# Reading the interface of a RuvC minibinder

The binder covered a patch of the Holliday junction resolvase RuvC made of a helix bearing aromatic and aliphatic side chains, a neighbouring strand with leucines, and an acidic loop. The binder was a 68-residue, three-helix miniprotein that lay across this patch mainly with its first helix. All structures and binding changes described here came from computation, not from experiment.

Target sequence: MFLGFDISTSIIGVSCVDKEGDLLLSHHCDLRKEKDLFEKAEIFRGFLEERRYLQAIVREIWIEEPFMFFSSGGSSAKTMAKLQRFNGMASLVIKEVFGTQPEYVGANEARRTLGIKIPRGTKVKEEILKFVLDKVPPFDVEYTKHGNPRPGYNDRADSVVIALAGRNLWKQKNLES

Starting binder sequence: QYELTKKELKKLFKLLARVIARREARKGGKADEEEIEKIRRAYNKKIKKSFKNKEALEKLLRELLKKA

Structure prediction before any mutation:
């Protein structure tokens, strides 16, 4: 089985897929009510410890590589530095709970391994969600009574892509050996 | 690293049963939720029976891990 993590300081997405690429689980850890990075890391530890039984079946753990602020975007350099720091903290927590050192994959490489195309003029997050909803049942989006999607759906979808990318990279490596 | 508790084994079996049931329904050419639930209930029955002894439980876990 392959774990994929989409780490951020607000909501962490985690998904697990098997060797055939079928979805076992997709969850999120909501960190938004805590502001301190060390307390966020402890909340995340508790979330992972509740799921420690996955250690028995997990082959590889994959994390989305945080991309740099030089690629331009809506994030400040200070925000990106905070994300990088927290990514390292969360990565250590993952290793401590599961006993397996995680591996990293860039968002562009992950999409490429899955054949996900981002048409010009479209939003990356929307295309990722479309792919996962179409290709990865039983992934779904929960909605409030007001018709708004509950927070964490994009983070879960991104983590599914990372888990699948990790599985594809593993499959490619084992075919070449 | 550590032994799974009975509660943890139940969680693991339920995850495996769900993914295997969806795959088997898909291979049967009728992957609607009703068929998936029918197959999943059959696996859940088998899981309940295996919790009667450790050997049956370990054998079922190995069987499900091969399928997943």
């Amino acid at each position: 089985m392959f774990l994929g993590f989409d780490i951020s300081t607000s909501i962490i997405g985690v998904s697990c897929v098997d060797k055939e690429g079928d979805l076992l689980l997709s969850h999120h850890c909501d960190l938004r009510k805590e502001k301190d990075l060390f307390e966020k890391a402890e909340i995340f530890r508790g979330f992972l410890e509740e799921r420690r039984y996955l250690q028995a079946i997990v082959r590889e753990i994959w994390i989305e590589e945080p991309f740099m602020f030089f690629s331009s975007g809506g994030s400040s350099a200070k925000t990106m530095a905070k994300l990088q720091r927290f990514n390292g903290m969360a990565s250590l927590v993952i290793k401590e709970v599961f006993g397996t050192q995680p591996e990293y994959v860039g968002a562009n490489e992950a999409r490429r391994t899955l054949g996900i195309k981002i048409p010009r003029g479209t939003k990356v997050k929307e295309e990722i969600l479309k792919f996962v909803l179409d290709k990865v049942p039983p992934f779904d989006v929960e909605y409030t009574k007001h018709g708004n999607p509950r927070p964490g759906y994009n983070d879960r979808a991104d983590s599914v892509v990372i888990a699948l990318a990790g599985r594809n990279l593993w499959k490619q490596k084992n075919l070449e050996s | 690293q550590y032994e799974l508790t009975k509660k943890e084994l139940k969680k693991l079996f339920k995850l495996l049963a769900r993914v295997i049931a969806r795959r088997e329904a898909r291979k049967g050419g009728k992957a609607d939720e009703e068929e998936i639930e029918k197959i999943r209930r059959a696996y859940n029955k088998k899981i309940k029976k295996s919790f009667k002894n450790k050997e049956a439980l370990e054998k079922l876990l190995r069987e499900l891990l091969k399928k997943a």

Each mutant was built from the running best and compared with it. Substitutions always refer to the binder.

1. The first mutant combined Y2R, R23K and K46Q. In the binder's N-terminal loop, Tyr2 had rested against target Arg52 and Gln55. Arg23, in helix 1, had formed salt bridges with target Asp18 and Asp22 and touched Glu20, while Lys46 in helix 2 had no lasting contact. The set was predicted to boost binding and became the running best. The new Arg2 paired with target Glu49 and made a backbone hydrogen bond to Arg52, despite their like charges, and Lys23 paired with target Glu20. Binder Glu8 also shifted from target Tyr53 into a salt bridge with Arg52. Better charge pairing may explain the gain, though no substitution could be credited individually.

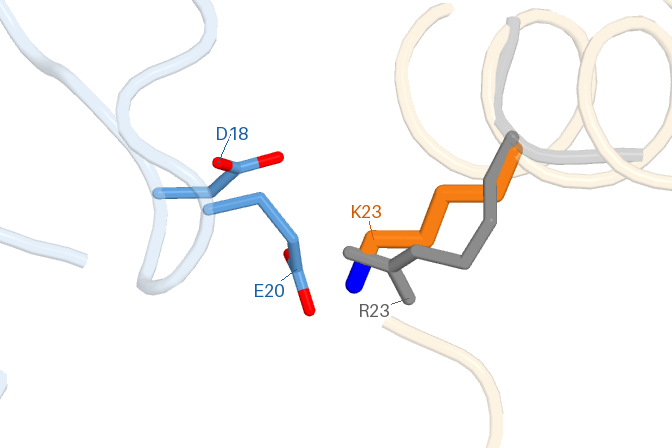
R23K near target Asp18 and Glu20, with the old binder laid onto the new pose; the old side chain is gray, the new one orange and target residues blue. Only one of the repeated predictions is pictured each time, with dashes for its possible hydrogen bonds; the text counts only contacts that most of the models share.

2. L65F enlarged a helix 3 leucine that had only grazed target Ala56 and Ile57. Predicted binding was essentially unchanged, and the substitution was not kept. The phenylalanine settled against target Met1 and Ile57, but binder Glu3 lost its backbone hydrogen bond to target Arg52. Gains and losses may have cancelled.

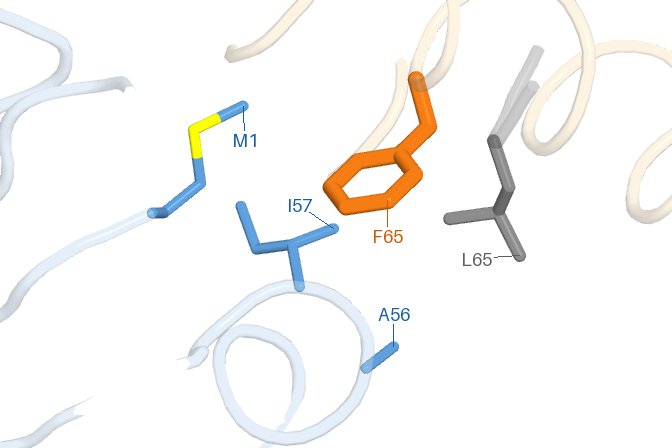
L65F with target Met1, Ala56 and Ile57.

3. K48S shortened a helix 2 lysine that made no persistent contact with RuvC. The model indicated no real change in binding, so the running best stood. Serine was equally out of touch with the target, which probably explains the indifference.

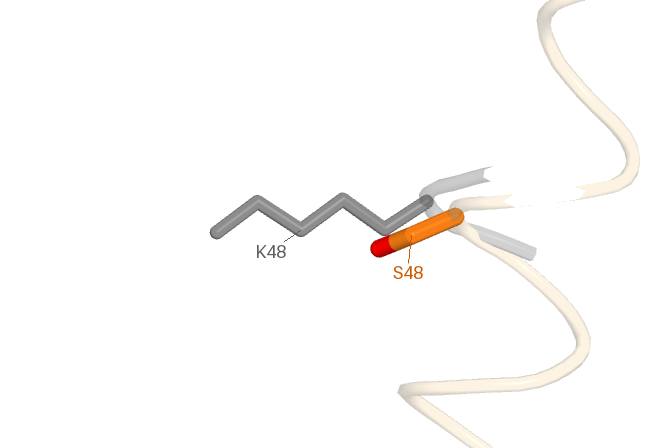
K48S, with no target residue near enough to draw.

4. E8K and R26P came together in helix 1. Glu8 had formed a salt bridge with target Arg52, close to Glu49, and Arg26 had formed one with target Asp22. This mutant was predicted to diminish binding severely and was discarded. It could not be placed reliably on the target, so its contacts were unknown. Lysine would face Arg52 with a like charge, while proline would remove a charge pair and strain the helix. Either could have been responsible.

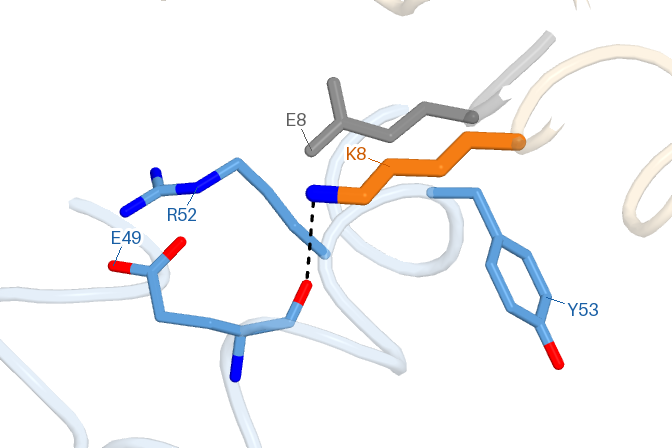
E8K with target Glu49, Arg52 and Tyr53.

5. K6P and L61F replaced residues near the start of helix 1 and in helix 3, neither of which had a lasting contact with RuvC. Together they were predicted to boost binding, and both entered the running best. Phe61 just reached target Ala56 and Ile57, Pro6 stayed clear, and some helix 1 contacts were lost. The contacts alone hardly explained the gain. Proline is often well tolerated in a helix's first turn and may have steadied it, or the ring may have added hydrophobic cover.

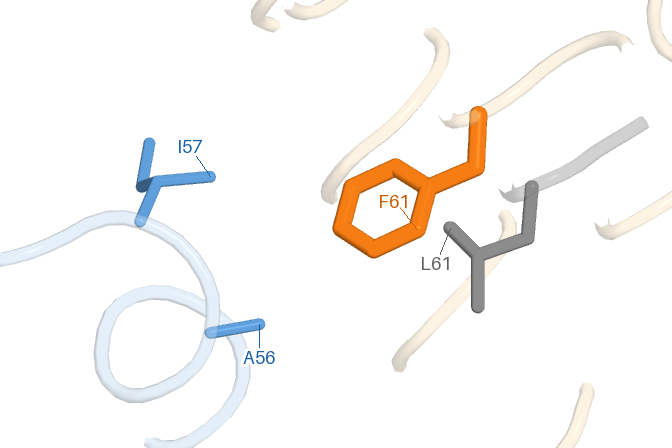
L61F with target Ala56 and Ile57.

6. The next mutant carried L4M and E8V. Leu4, in the N-terminal loop, had nestled among target Arg52, Tyr53 and Gln55, and Glu8 had held its salt bridge to Arg52. A large drop in binding was predicted, and the pair was rejected. No trustworthy bound structure emerged. Valine cannot pair with arginine and is a poor helix former, and methionine may have fitted less snugly than leucine. Both mutants lacking Glu8 fared very badly, which suggested that it mattered, although each carried a second change.

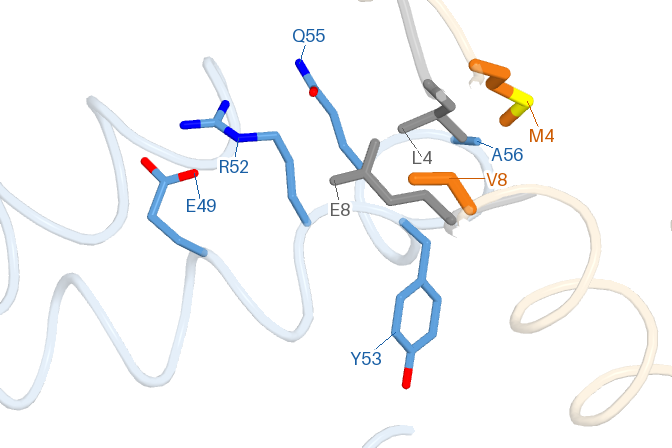
L4M and E8V with target Glu49, Arg52, Tyr53, Gln55 and Ala56.

7. K23W put tryptophan in place of a lysine that, in the running best, formed salt bridges with target Asp18, Glu20 and Asp22. This single substitution was predicted to diminish binding greatly and was dropped. The model no longer found a dependable docking arrangement. Both arginine and lysine had paired with this acidic loop, so it probably needed a positive partner, which a bulky neutral ring could not supply.

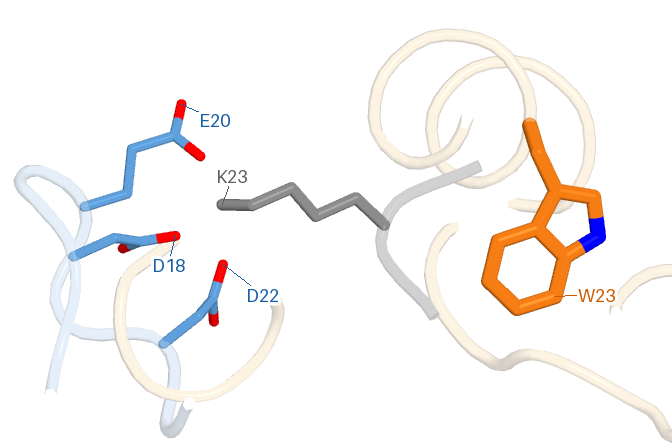
K23W, laid onto the earlier design's pose, with target Asp18, Glu20 and Asp22.

8. R2W replaced the arginine that lay along target Arg52 and made backbone hydrogen bonds to Arg52 and Gln55. The exchange was predicted to diminish binding, so arginine stayed. Tryptophan leaned on target Gln55 and Ala56 without those hydrogen bonds, and binder Leu4 lost touch with Gln55. The starting tyrosine had lacked these bonds too, suggesting that aromatic rings held the loop less well.

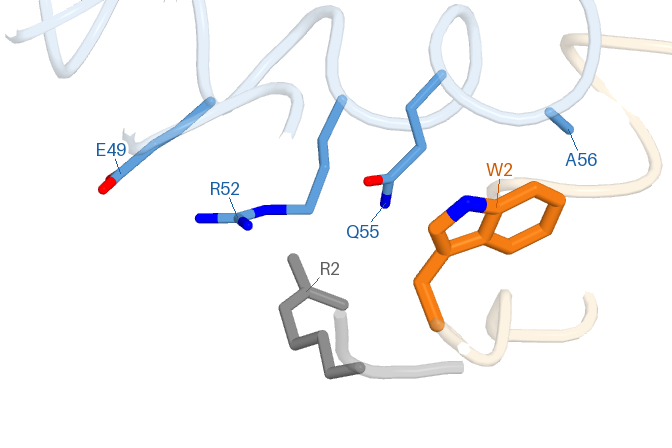
R2W with target Glu49, Arg52, Gln55 and Ala56.

9. L15M altered a helix 1 leucine that sat against target Leu24 and Leu25. Computed binding stayed about level, and leucine was retained. Methionine kept those contacts and extended to target Tyr53 and Leu54. The greasy site apparently accepted either aliphatic chain, with the extra reach perhaps offset by the cost of ordering a more flexible one.

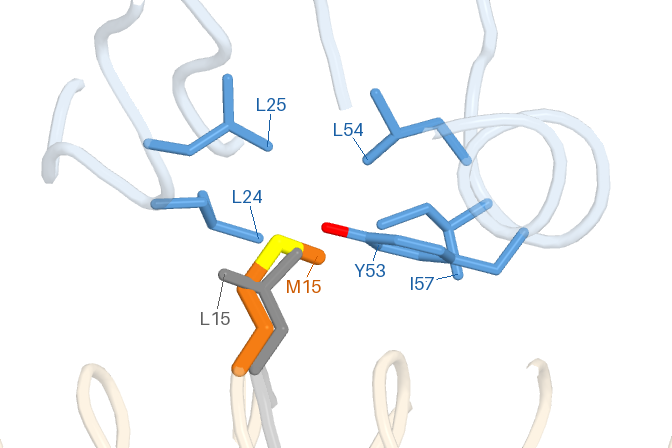
L15M with target Leu24, Leu25, Tyr53, Leu54 and Ile57.

10. K11R, L12F and L15F changed the middle of helix 1. Lys11 had touched target Tyr53, Leu12 had touched Tyr53 and Ile57, and Leu15 had touched Leu24 and Leu25. The combination was predicted to diminish binding sharply and was set aside. Yet the old contacts survived: Phe12 added target Ala56, and Phe15 added Tyr53, Leu54 and Ile57. Elsewhere, binder Lys23 lost its salt bridge to target Glu20, and binder Glu8 came near the like-charged target Glu49. The rings may have crowded the interface and shifted the helix, though the blame could not be assigned. More contacts did not mean a better design.

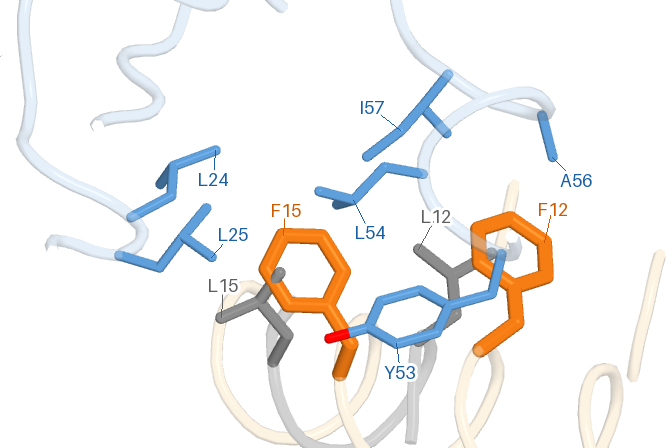
L15F and L12F with target Leu24, Leu25, Tyr53, Leu54, Ala56 and Ile57.

11. A68F enlarged the binder's C-terminal residue, which had only brushed target Met1 and Asp18. On its own it was predicted to boost binding, and it joined the running best. The ring made fuller contact with both residues, and binder Phe61 settled onto target Ala56, although binder Leu65 left Ile57. A free chain end probably had room for a ring to cover surface that alanine could scarcely reach.

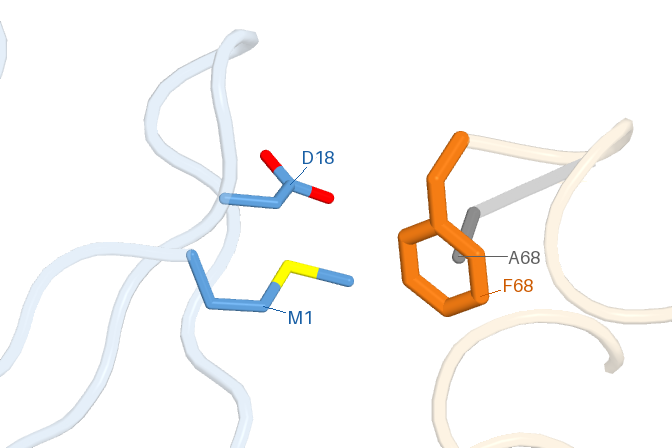
A68F with target Met1 and Asp18.

12. K38R exchanged one positive residue for another in helix 2, where the lysine had not engaged RuvC. It left predicted binding much the same and was not adopted. Arginine found no partner either. The salt bridge between binder Arg2 and target Glu49 disappeared, as did the contact of binder Phe61 with target Ala56, hinting that neither was essential.

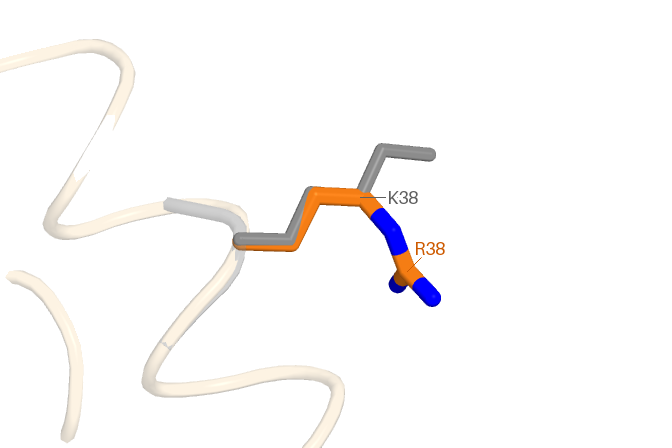
K38R, with no target residue within drawing range.

13. L4P, A25V and N44D were made together. Leu4 had contacted target Arg52, Tyr53 and Gln55, whereas Ala25 in helix 1 and Asn44 in helix 2 had no stable contacts. Binding was predicted to diminish, and none of them was kept. Pro4 only skimmed target Gln55 and Ala56. Target Arg52 also lost its hydrogen bond with binder Arg2 and its salt bridge with binder Glu8. Proline plausibly reshaped the loop, though Val25 and Asp44, still away from the target, might have weakened their helices.

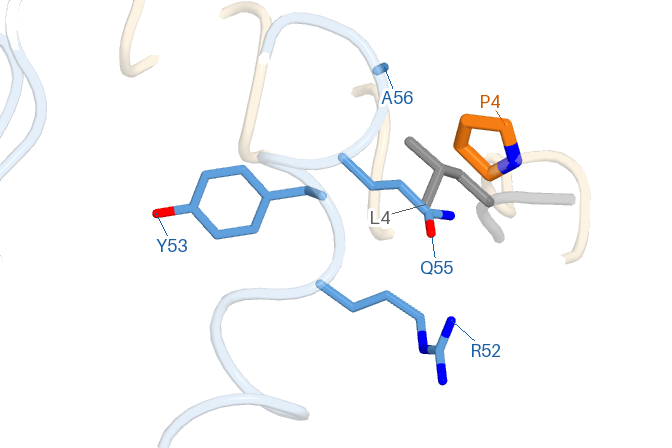
L4P with target Arg52, Tyr53, Gln55 and Ala56.

14. A31D and A42M replaced alanines in a connecting loop and in helix 2, both clear of the target. The prediction showed no appreciable difference in binding, and the running best was kept. Neither new side chain engaged RuvC, so these positions seemed tolerant.

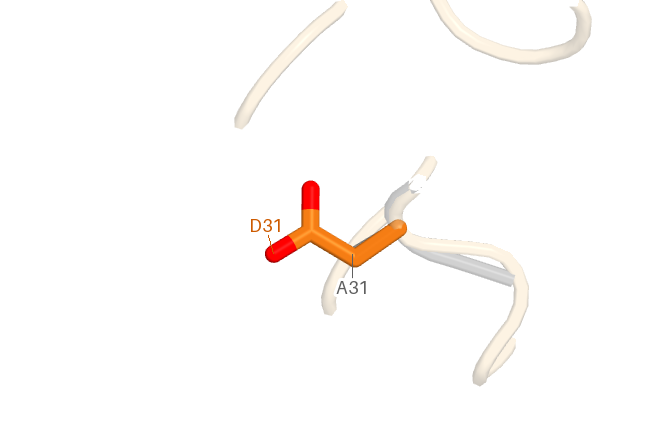
A31D, with no target residue close enough to show.

15. A21I placed a branched side chain in helix 1, where alanine had made no sustained contact with RuvC. It was predicted to diminish binding and was not carried forward. Isoleucine did not engage the target either, while binder Gln1 gained contact with target Gln55 and binder Arg22 hydrogen-bonded to the backbone of target Leu23. These contacts did not explain the loss. Isoleucine favors helices less than alanine and may have disturbed the binder's own fold.

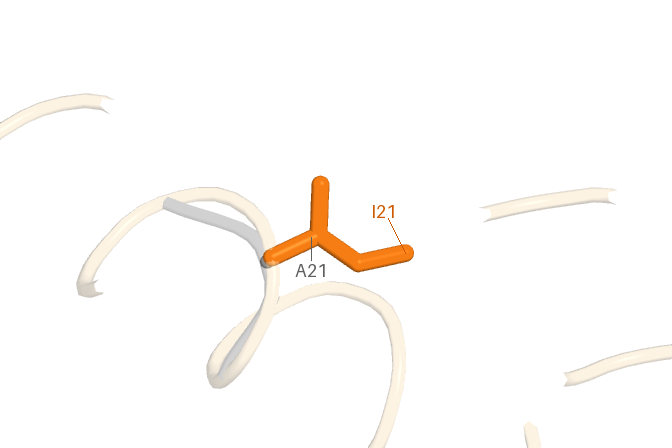
A21I, with no target residue near enough to appear.

The best design overall was mutant 11, carrying Y2R, K6P, R23K, K46Q, L61F and A68F. It was predicted to bind far better than the starting design, with a confidently modelled interface.

Final binder sequence: QRELTPKELKKLFKLLARVIARKEARKGGKADEEEIEKIRRAYNKQIKKSFKNKEALEKLFRELLKKF

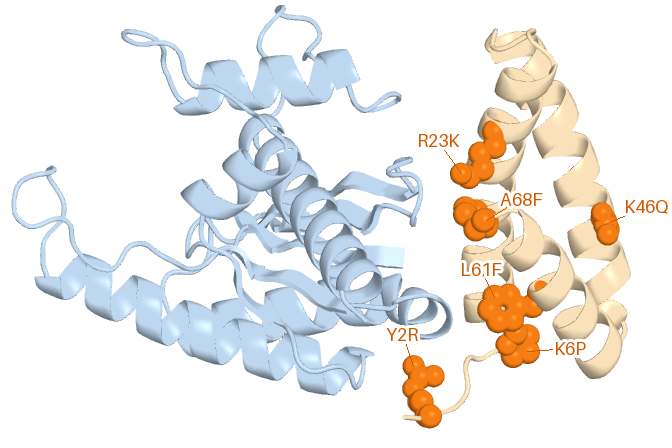
The whole final complex, with the target pale blue, the binder pale orange and side chains that differ from the start shown as orange spheres.

The predictions favored a hydrophobic centre flanked by matched charges. In the centre, binder Leu12 and Leu15 covered target Tyr53, Ile57, Leu24 and Leu25, supported by binder Lys11 and Val19. Aliphatic chains suited this region, and methionine was tolerated at position 15. On one flank, the target's acidic loop called for a positive side chain at binder position 23, with binder Arg26 also pairing with target Asp22. On the other, the favored designs surrounded target Arg52 with arginine at position 2, leucine at 4 and glutamate at 8. Aromatic bulk was favored at the periphery, clearly at position 68 against target Met1 and possibly at 61 against target Ala56 and Ile57.

The predictions argued against tryptophan at position 2 or 23 and against isoleucine at 21. With less certainty, because these changes came in combinations, they also disfavored replacing Leu4 or Glu8, putting proline at 26, and crowding positions 12 and 15 with rings.